The target is an antibiotic biosynthesis monooxygenase from a Flavobacteriaceae bacterium.

Target sequence: MHILNITFSVDPSVEEGFVSAVQQQIIPKLDHKSSLLRIHSDANTHPTFGLQIEFDSSSAVRDFKNIGLESIYQQLHTPFPNKWVSFATELEKLIP

Starting antibody Fv, numbered sequentially along each chain: VH: EVQLLESGGRLVQPGGSLTLSCAASGFTIRENEVSWLRQAPGKGLEWVSGITEYAGTTYYAASVKGRFTISRDNSKNTLYLQMNSLTADDTAVYYCAKTAQSPPLGFYFYYWGQGTLVTVSS VL: DIQMTQSPSTLSASVGDRVNITCRASQSISKNLAWYQQKPGKAPKFLMYKASNLLTGVPSRFSGSGSGTEFTLTISSLQPDDFATYYCQHGSFHTYTFGQGTKVEIK

Backbone model:
């Protein structure tokens, strides 16, 4: 199993709205099992979240990056311009 | 290894246009936020423009908005800066730069090219 | 917009001196500040992030401090390789502002 983990660093002024948009607008439209996580770290200076999306293969992650990831970012840009940054990491689950 | 190589800087007349290129290697340009910065001779650094990973959302400093256009060609792994309506104030060494791929380093320019000189003069 | 002001603009020092460079933000930026070193004809070199965190390979004689609006870069014992121009930089969500620079020259 492969996981696309998208880490978001979010301006506190839009934190509640951003989380709500991911939960209510992004996640329901995904064809994949997904989770939204808060990330706790002393290194983070802003509220930080992980959106984890599950895939059957690395090629499925690659296909999603080509279209789906752009769509997620465009949907979040419209209501929250200049209020967040992200980066995406592919994870492989080694232990069930 | 991450490398960035700017090209296309030259002498241009005021009111003219110029396109700069930045060839990237060691990373995929579509997957990263990349920027143009500049430094006028004997002056400080100025961020000019940036383009975000995947969605390709573009951002501009007020000094260049409406005159400059950032773009990329993902198949060539190359960043571009189209500069129009140039003035003497645009004379500078132009750098392309990339942020790190981690949240603590995401607001800072870890990798820089060597720069290309643009001179706007009669 | 946040403005970054460095002082002094130019600093003359000798090898072995302790050097302090100050950067002031026009409003609180917490610890969201970086320092860069630039030598003539070269691209800037990223030195530290979050006001005080040194990058790998940066000599331990460099240190940073501050939070809020006032930040300091310290070189504890200046070496010949340290004569350069230093820039502070604030970064936020797609917004990046540099100080005007501090040139450290041989006395």
């Amino acid at each position: 199993m492969h996981i696309l983990n998208i880490t978001f660093s979010v301006d506190p002024s839009v934190e509640e709205g951003f989380v709500s948009a991911v939960q209510q607008q992004i996640i329901p439209k995904l064809d994949h099992k997904s989770s939204l996580l808060r990330i706790h770290s002393d290194a983070n200076t802003h509220p930080t979240f992980g959106l984890q999306i599950e895939f059957d293969s690395s090629s499925a992650v690659r296909d999603f990056k080509n279209i789906g990831l752009e769509s997620i970012y465009q949907q979040l840009h419209t209501p929250f311009p200049n209020k967040w940054v992200s980066f995406a990491t592919e994870l492989e689950k080694l232990i069930p | 290894e991450v490398q960035l190589l700017e090209s296309g800087g030259r002498l241009v007349q005021p009111g003219g246009s110029l396109t700069l290129s930045c060839a990237a290697s060691g990373f995929t340009i579509r997957e990263n936020e990349v920027s143009w910065l500049r430094q006028a001779p004997g002056k400080g650094l100025e961020w000019v423009s940036g383009i975000t990973e995947y969605a390709g959302t573009t951002y501009y400093a007020a000094s260049v908005k409406g005159r400059f256009t950032i773009s990329r060609d993902n198949s060539k792994n190359t960043l571009y800066l189209q500069m129009n309506s140039l003035t003497a104030d645009d004379t500078a060494v132009y750098y392309c730069a990339k942020t790190a791929q981690s949240p603590p380093l995401g607001f800072y320019f870890y990798y820089w090219g060597q720069g290309t000189l643009v001179t706007v003069s009669s | 917009d946040i403005q970054m002001t460095q002082s002094p603009s130019t600093l003359s020092a000798s090898v072995g001196d302790r050097v302090n460079i100050t950067c002031r933000a026009s409003q609180s930026i917490s610890k969201n500040l970086a320092w860069y070193q630039q030598k003539p004809g070269k691209a800037p070199k990223f030195l530290m992030y979050k006001a005080s965190n040194l990058l790998t390979g940066v000599p331990s004689r460099f240190s940073g401090s501050g939070s809020g609006t006032e930040f300091t870069l310290t070189i504890s014992s200046l070496q010949p390789d340290d004569f350069a121009t230093y820039y502070c930089q604030h970064g936020s969500f797609h917004t990046y502002t540099f100080g005007q620079g501090t040139k450290v020259e041989i006395k």

Every structure here, and every gain, loss or tie, is a computational estimate rather than a measurement.

Problem: VH S102 grazes target F87, and VH F107 packs against target H46 and V85. What does VH S102N/F107I do?

Solution: Predicted affinity is lower, and the starting Fv remains the working design. The variant has no reliable modelled pose, and neither mutation can be singled out.

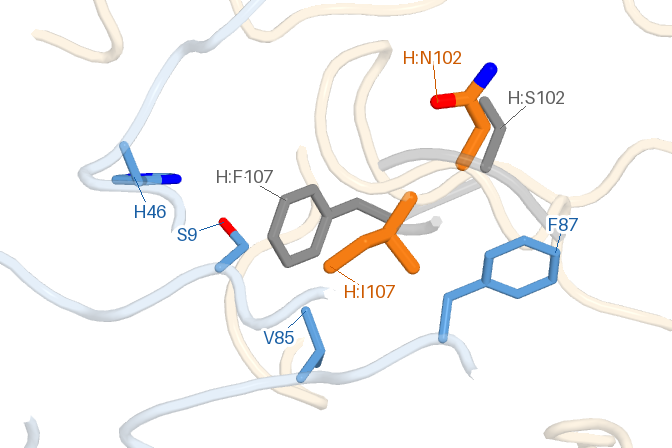
VH S102N/F107I near target H46, V85 and F87, with old side chains gray, new ones orange and target residues blue. Only one of the repeated predictions is pictured each time, with dashes for its possible hydrogen bonds; a bond that most other predictions lack is treated as absent in the text.

Problem: VH E53 rests on target Y73 and hydrogen-bonds to S86, VH Q101 brushes target F87, and VL H94 bonds to the target's W84 backbone. How does VH E53D/Q101N with VL H94F fare?

Solution: It has lower predicted affinity, and its placement is uncertain. The shorter aspartate may fall short of S86, and phenylalanine's side chain cannot hydrogen-bond.

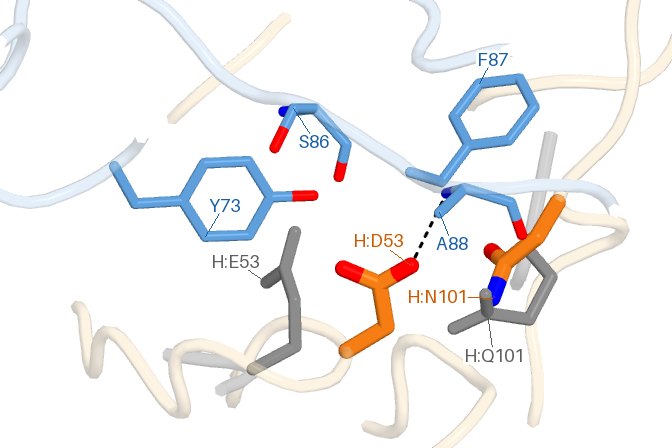
VH E53D/Q101N beside target Y73, S86 and F87.

Problem: VH Y54 lies against target K65, L69, E70 and Y73, and VH P103 against target F87. VL K50 bonds to the target's A43 backbone and touches T45. What follows from VH Y54E/P103V with VL K50A?

Solution: Predicted affinity is lower, with no dependable pose. One possible cause is trading a ring for a negative charge beside target E70.

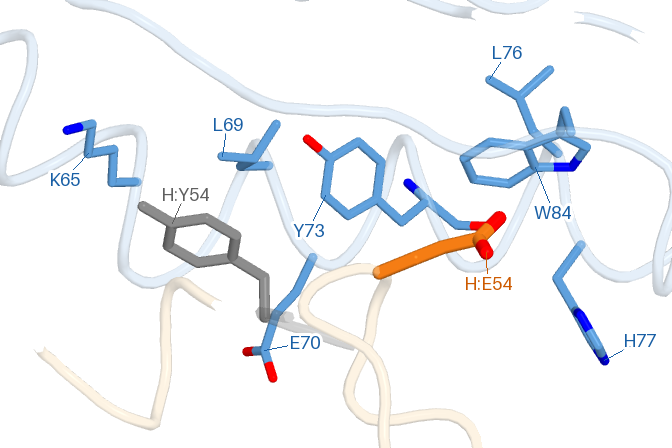
VH Y54E, overlaid on the earlier pose, near target K65, L69, E70 and Y73.

Problem: VH E53 contacts target Y73 and S86. What about VH E53F alone?

Solution: This mutation lowers predicted affinity and leaves the binding mode unresolved. A bulky ring gives up the hydrogen bond to S86, which suggests that polarity and fit matter here.

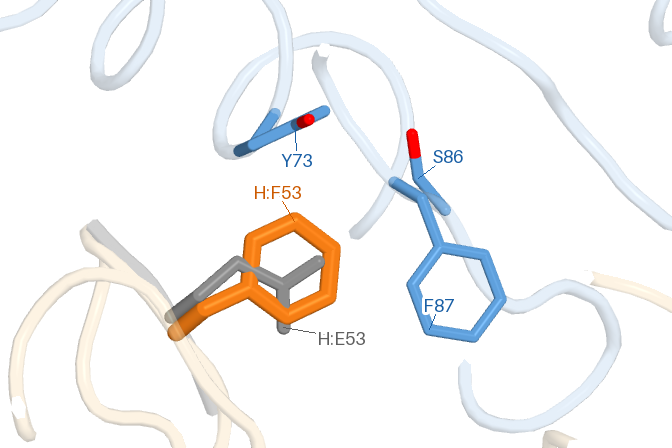
VH E53F beside target Y73 and S86.

Problem: VH Y54 covers the target helix from K65 to Y73, VH A55 skims target E70, Y73 and Q74, and VH S102 skims target F87. What does VH Y54L/A55N/S102F bring?

Solution: Predicted affinity is again lower. Without a trustworthy pose, lost aromatic packing at 54 and crowding at 102 are only guesses.

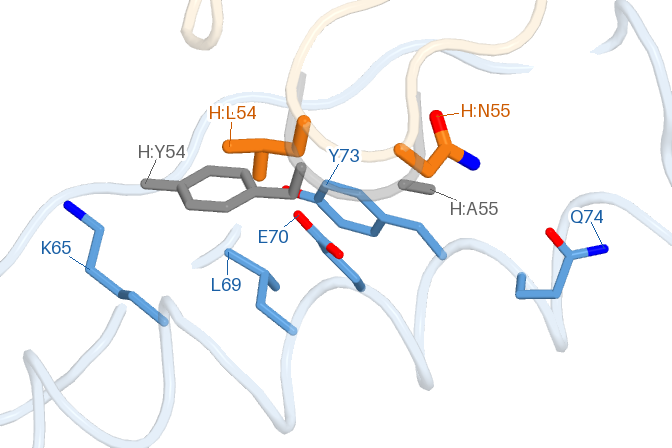
VH Y54L/A55N near target K65, L69, E70, Y73 and Q74.

Problem: VH A55 has only slight contact with target E70, Y73 and Q74. How does VH A55G compare?

Solution: The variant comes out lower in predicted affinity and cannot be placed with confidence. Glycine removes a little nonpolar surface and may loosen CDR-H2.

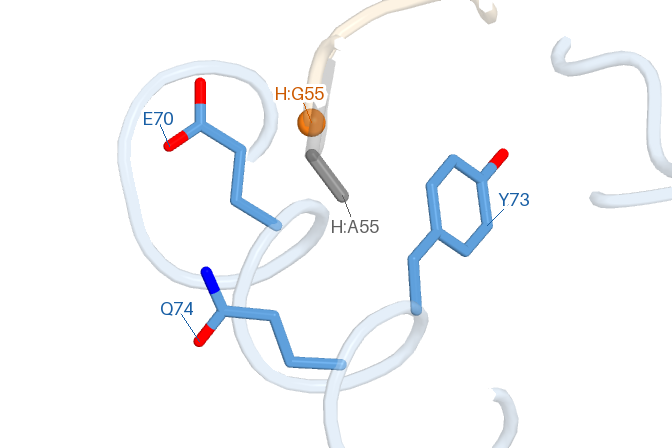
VH A55G near target E70, Y73 and Q74.

Problem: VH Y59 leans on target N82. What is the effect of VH Y59K?

Solution: Lysine gives lower predicted affinity and no settled pose. A flexible, charged chain is probably a poor substitute for a flat ring against N82.

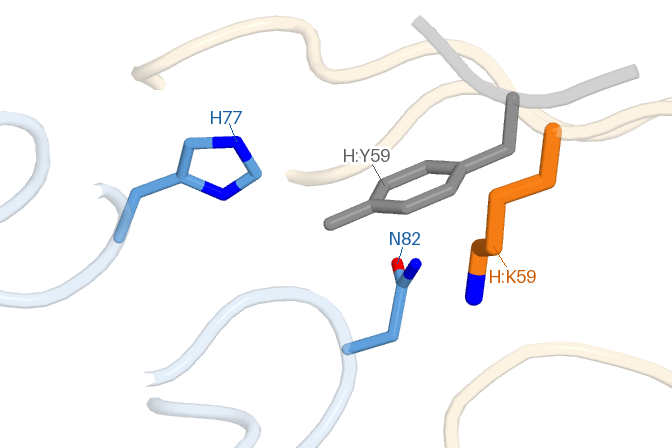
VH Y59K near target H77 and N82.

Problem: VH T57 sits against target H77, VH S102 grazes target F87, and VH F107 meets target H46 and V85. What happens with VH T57I/S102A/F107L?

Solution: Predicted affinity is higher, and this becomes the working design. VH I57 keeps the H77 contact, VH A102 still grazes F87, and VH L107 only brushes H46. VL K50 gains a bond to the target's D42 backbone. Isoleucine's greater nonpolar surface may help, but no mutation is isolated.

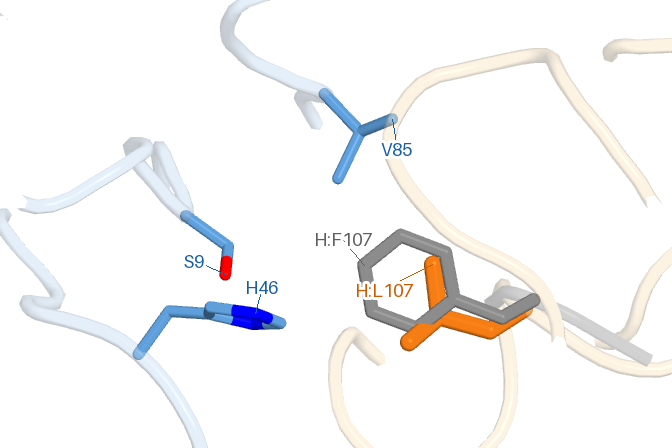
VH F107L near target S9, H46 and V85.

Problem: VH R30 bonds to the backbone of target K65 and N66 and forms a salt bridge with E70. VH Y54 packs against target K65, L69 and Y73. Where does VH R30K/Y54P lead?

Solution: Predicted affinity is far lower, and no clear pose emerges. Lysine keeps the charge but offers fewer hydrogen bonds, while proline removes the aromatic ring and may distort the loop.

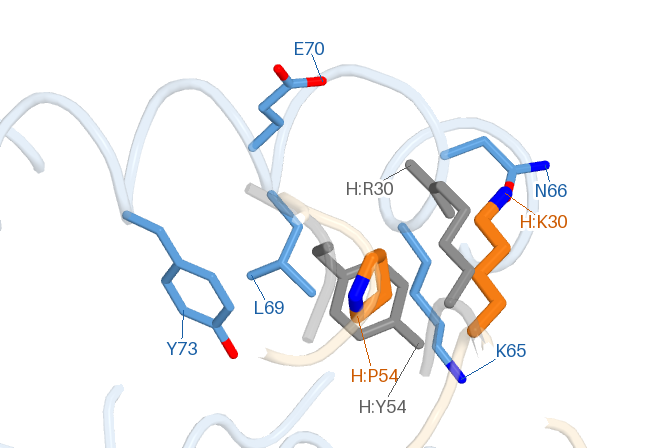
VH R30K/Y54P near target K65, N66, L69, E70 and Y73.

Problem: VH P104 lightly touches target A43, and VH L107 target H46. What does VH P104E/L107F do?

Solution: The pair has higher predicted affinity and is carried forward. VH F107 again packs against H46 and V85, while VH E104 just reaches target N44. The restored ring may explain the gain, even though VL K50 loses contacts with target D42, A43 and T45.

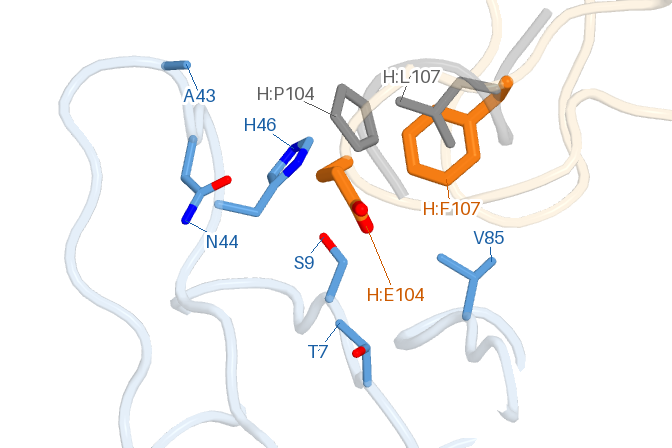
VH P104E/L107F near target A43, N44, H46 and V85.

Problem: VH A55 now rests on target Y73, and VH Q101 brushes target F87. How does VH A55L/Q101N fare?

Solution: With higher predicted affinity, it takes over as the working design. VH L55 spreads across target E70, Y73 and Q74, and VH N101 settles against F87. VH Y59 adds a hydrogen bond to target N82 and VL K50 regains target T45, though VH R30 loses its bond to target K65. Broader packing at either mutated site could be responsible.

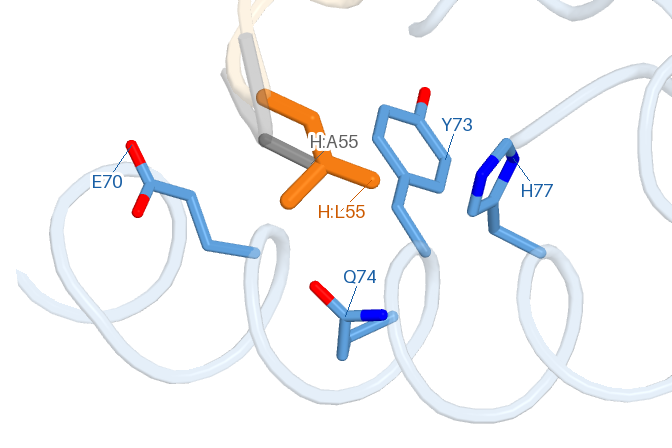
VH A55L near target E70, Y73 and Q74.

Problem: VH Y54 packs against target L69, E70 and Y73, and VH E104 skims target A43 and N44. What comes of VH Y54M/E104Q?

Solution: Predicted affinity is about the same, so the working design stays. VH M54 keeps L69 and Y73 but not E70. VH Q104 packs against A43 and bonds through its backbone to target T45. VH E53 and P103 gain contacts around target S86, while VL N32 and K50 lose some with T45. These shifts may cancel out.

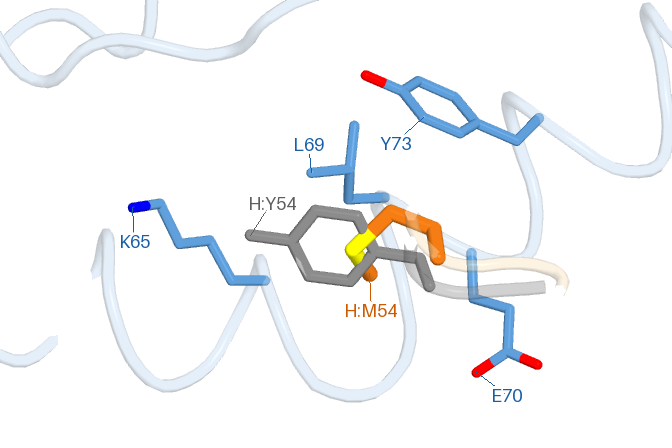
VH Y54M near target L69, E70 and Y73.

Problem: VH R30 bonds to target N66 and E70, and VL N32 to target T45. VL F93 nestles among target S9 to D11, H46 and N82 to V85. What about VH R30P with VL N32Y/F93W?

Solution: The result is a much lower predicted affinity and no credible pose. Proline cannot form the salt bridge, and the larger VL side chains may not fit, but their effects cannot be separated.

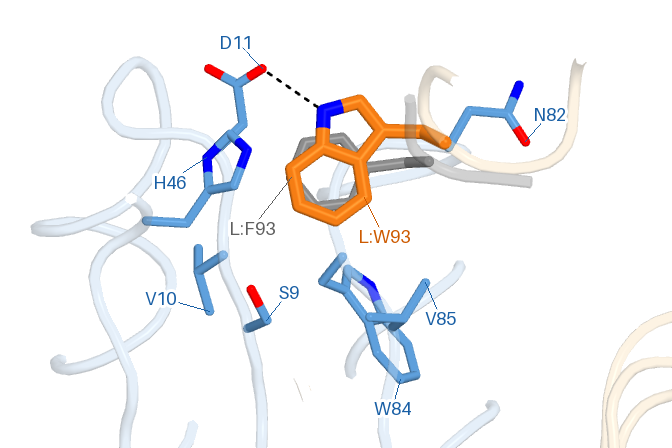
VL F93W among target S9, V10, D11, H46, N82, W84 and V85.

Problem: VH A102 makes glancing contact with target F87. What does VH A102V change?

Solution: Valine lowers predicted affinity. It still only grazes F87, and neighbouring VH P103 loses its packing there. A branched side chain may nudge CDR-H3 out of place.

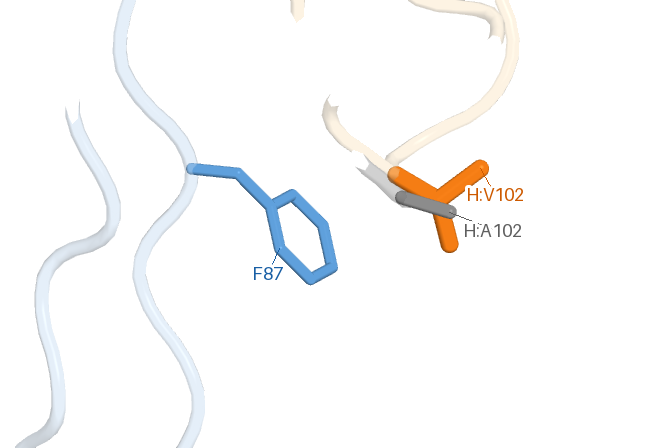
VH A102V beside target F87.

Problem: VH Y54 lies on target L69, E70 and Y73, VH P103 lies on target T7 and F87, and VL N32 bonds to target T45. How does VH Y54R/P103S with VL N32D compare?

Solution: Predicted affinity is far lower, and the pose is undetermined. Replacing two packing residues with charged or polar ones may contribute, as may the new charge beside T45.

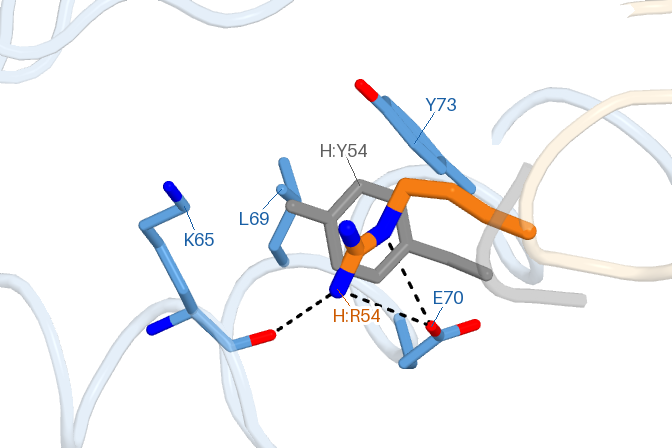
VH Y54R near target K65, L69, E70 and Y73.

Problem: VH G106 has no lasting contact with the target. What does VH G106I do?

Solution: Predicted affinity is far higher, and the mutation is kept. VH I106 packs along target V85, S86 and F87, probably filling space that glycine leaves empty. VH R30 regains its bond to target K65, VH F107 reaches target T45, and VL K50 bonds to the target's D42 backbone, outweighing, it seems, VL contacts lost at T45.

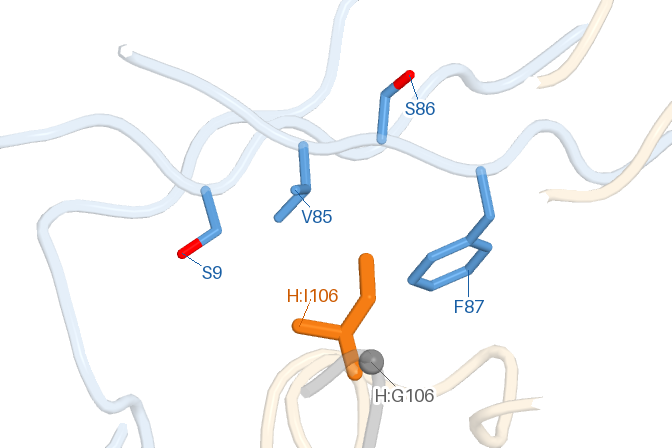
VH G106I beside target V85, S86 and F87.

The best design carries VH A55L/T57I/Q101N/S102A/P104E/G106I. Its interface is confidently modelled, and its predicted affinity is far higher than at the start.

Final sequence: VH: EVQLLESGGRLVQPGGSLTLSCAASGFTIRENEVSWLRQAPGKGLEWVSGITEYLGITYYAASVKGRFTISRDNSKNTLYLQMNSLTADDTAVYYCAKTANAPELIFYFYYWGQGTLVTVSS VL: DIQMTQSPSTLSASVGDRVNITCRASQSISKNLAWYQQKPGKAPKFLMYKASNLLTGVPSRFSGSGSGTEFTLTISSLQPDDFATYYCQHGSFHTYTFGQGTKVEIK

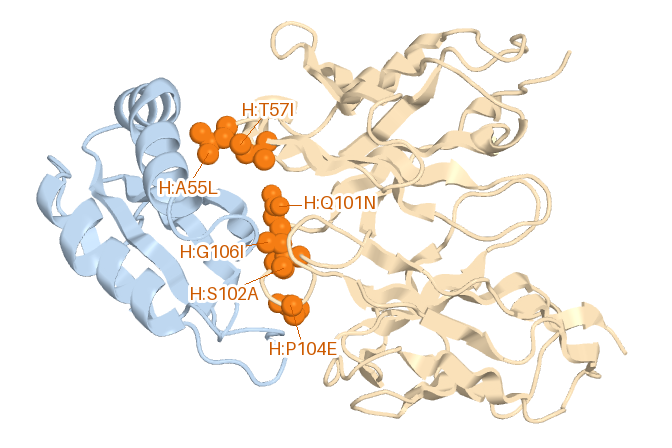
The final complex, with the target pale blue, the binder pale orange and changed side chains as orange spheres.

The predictions favor nonpolar cover for the target's V85 to F87 strand, most clearly from isoleucine at VH 106, flanked by VH P103 and F107. On the target helix, they favor VH R30 pairing with E70, and tyrosine at VH 54, leucine at 55 and isoleucine at 57 packing from K65 to H77. Methionine at VH 54 appears tolerable. The best design also keeps VH E53 bonded to target S86, VH Y59 against target N82, VL F93 between the target's strands and loops, and VL K50 and H94 bonded to target backbone.

Single mutations argue against phenylalanine at VH 53, glycine at 55, lysine at 59 and valine at 102, where a small side chain seems best. Charge or proline at VH 54, replacing VH R30 and enlarging VL F93 also look unfavorable, though these are seen only in combination with other mutations.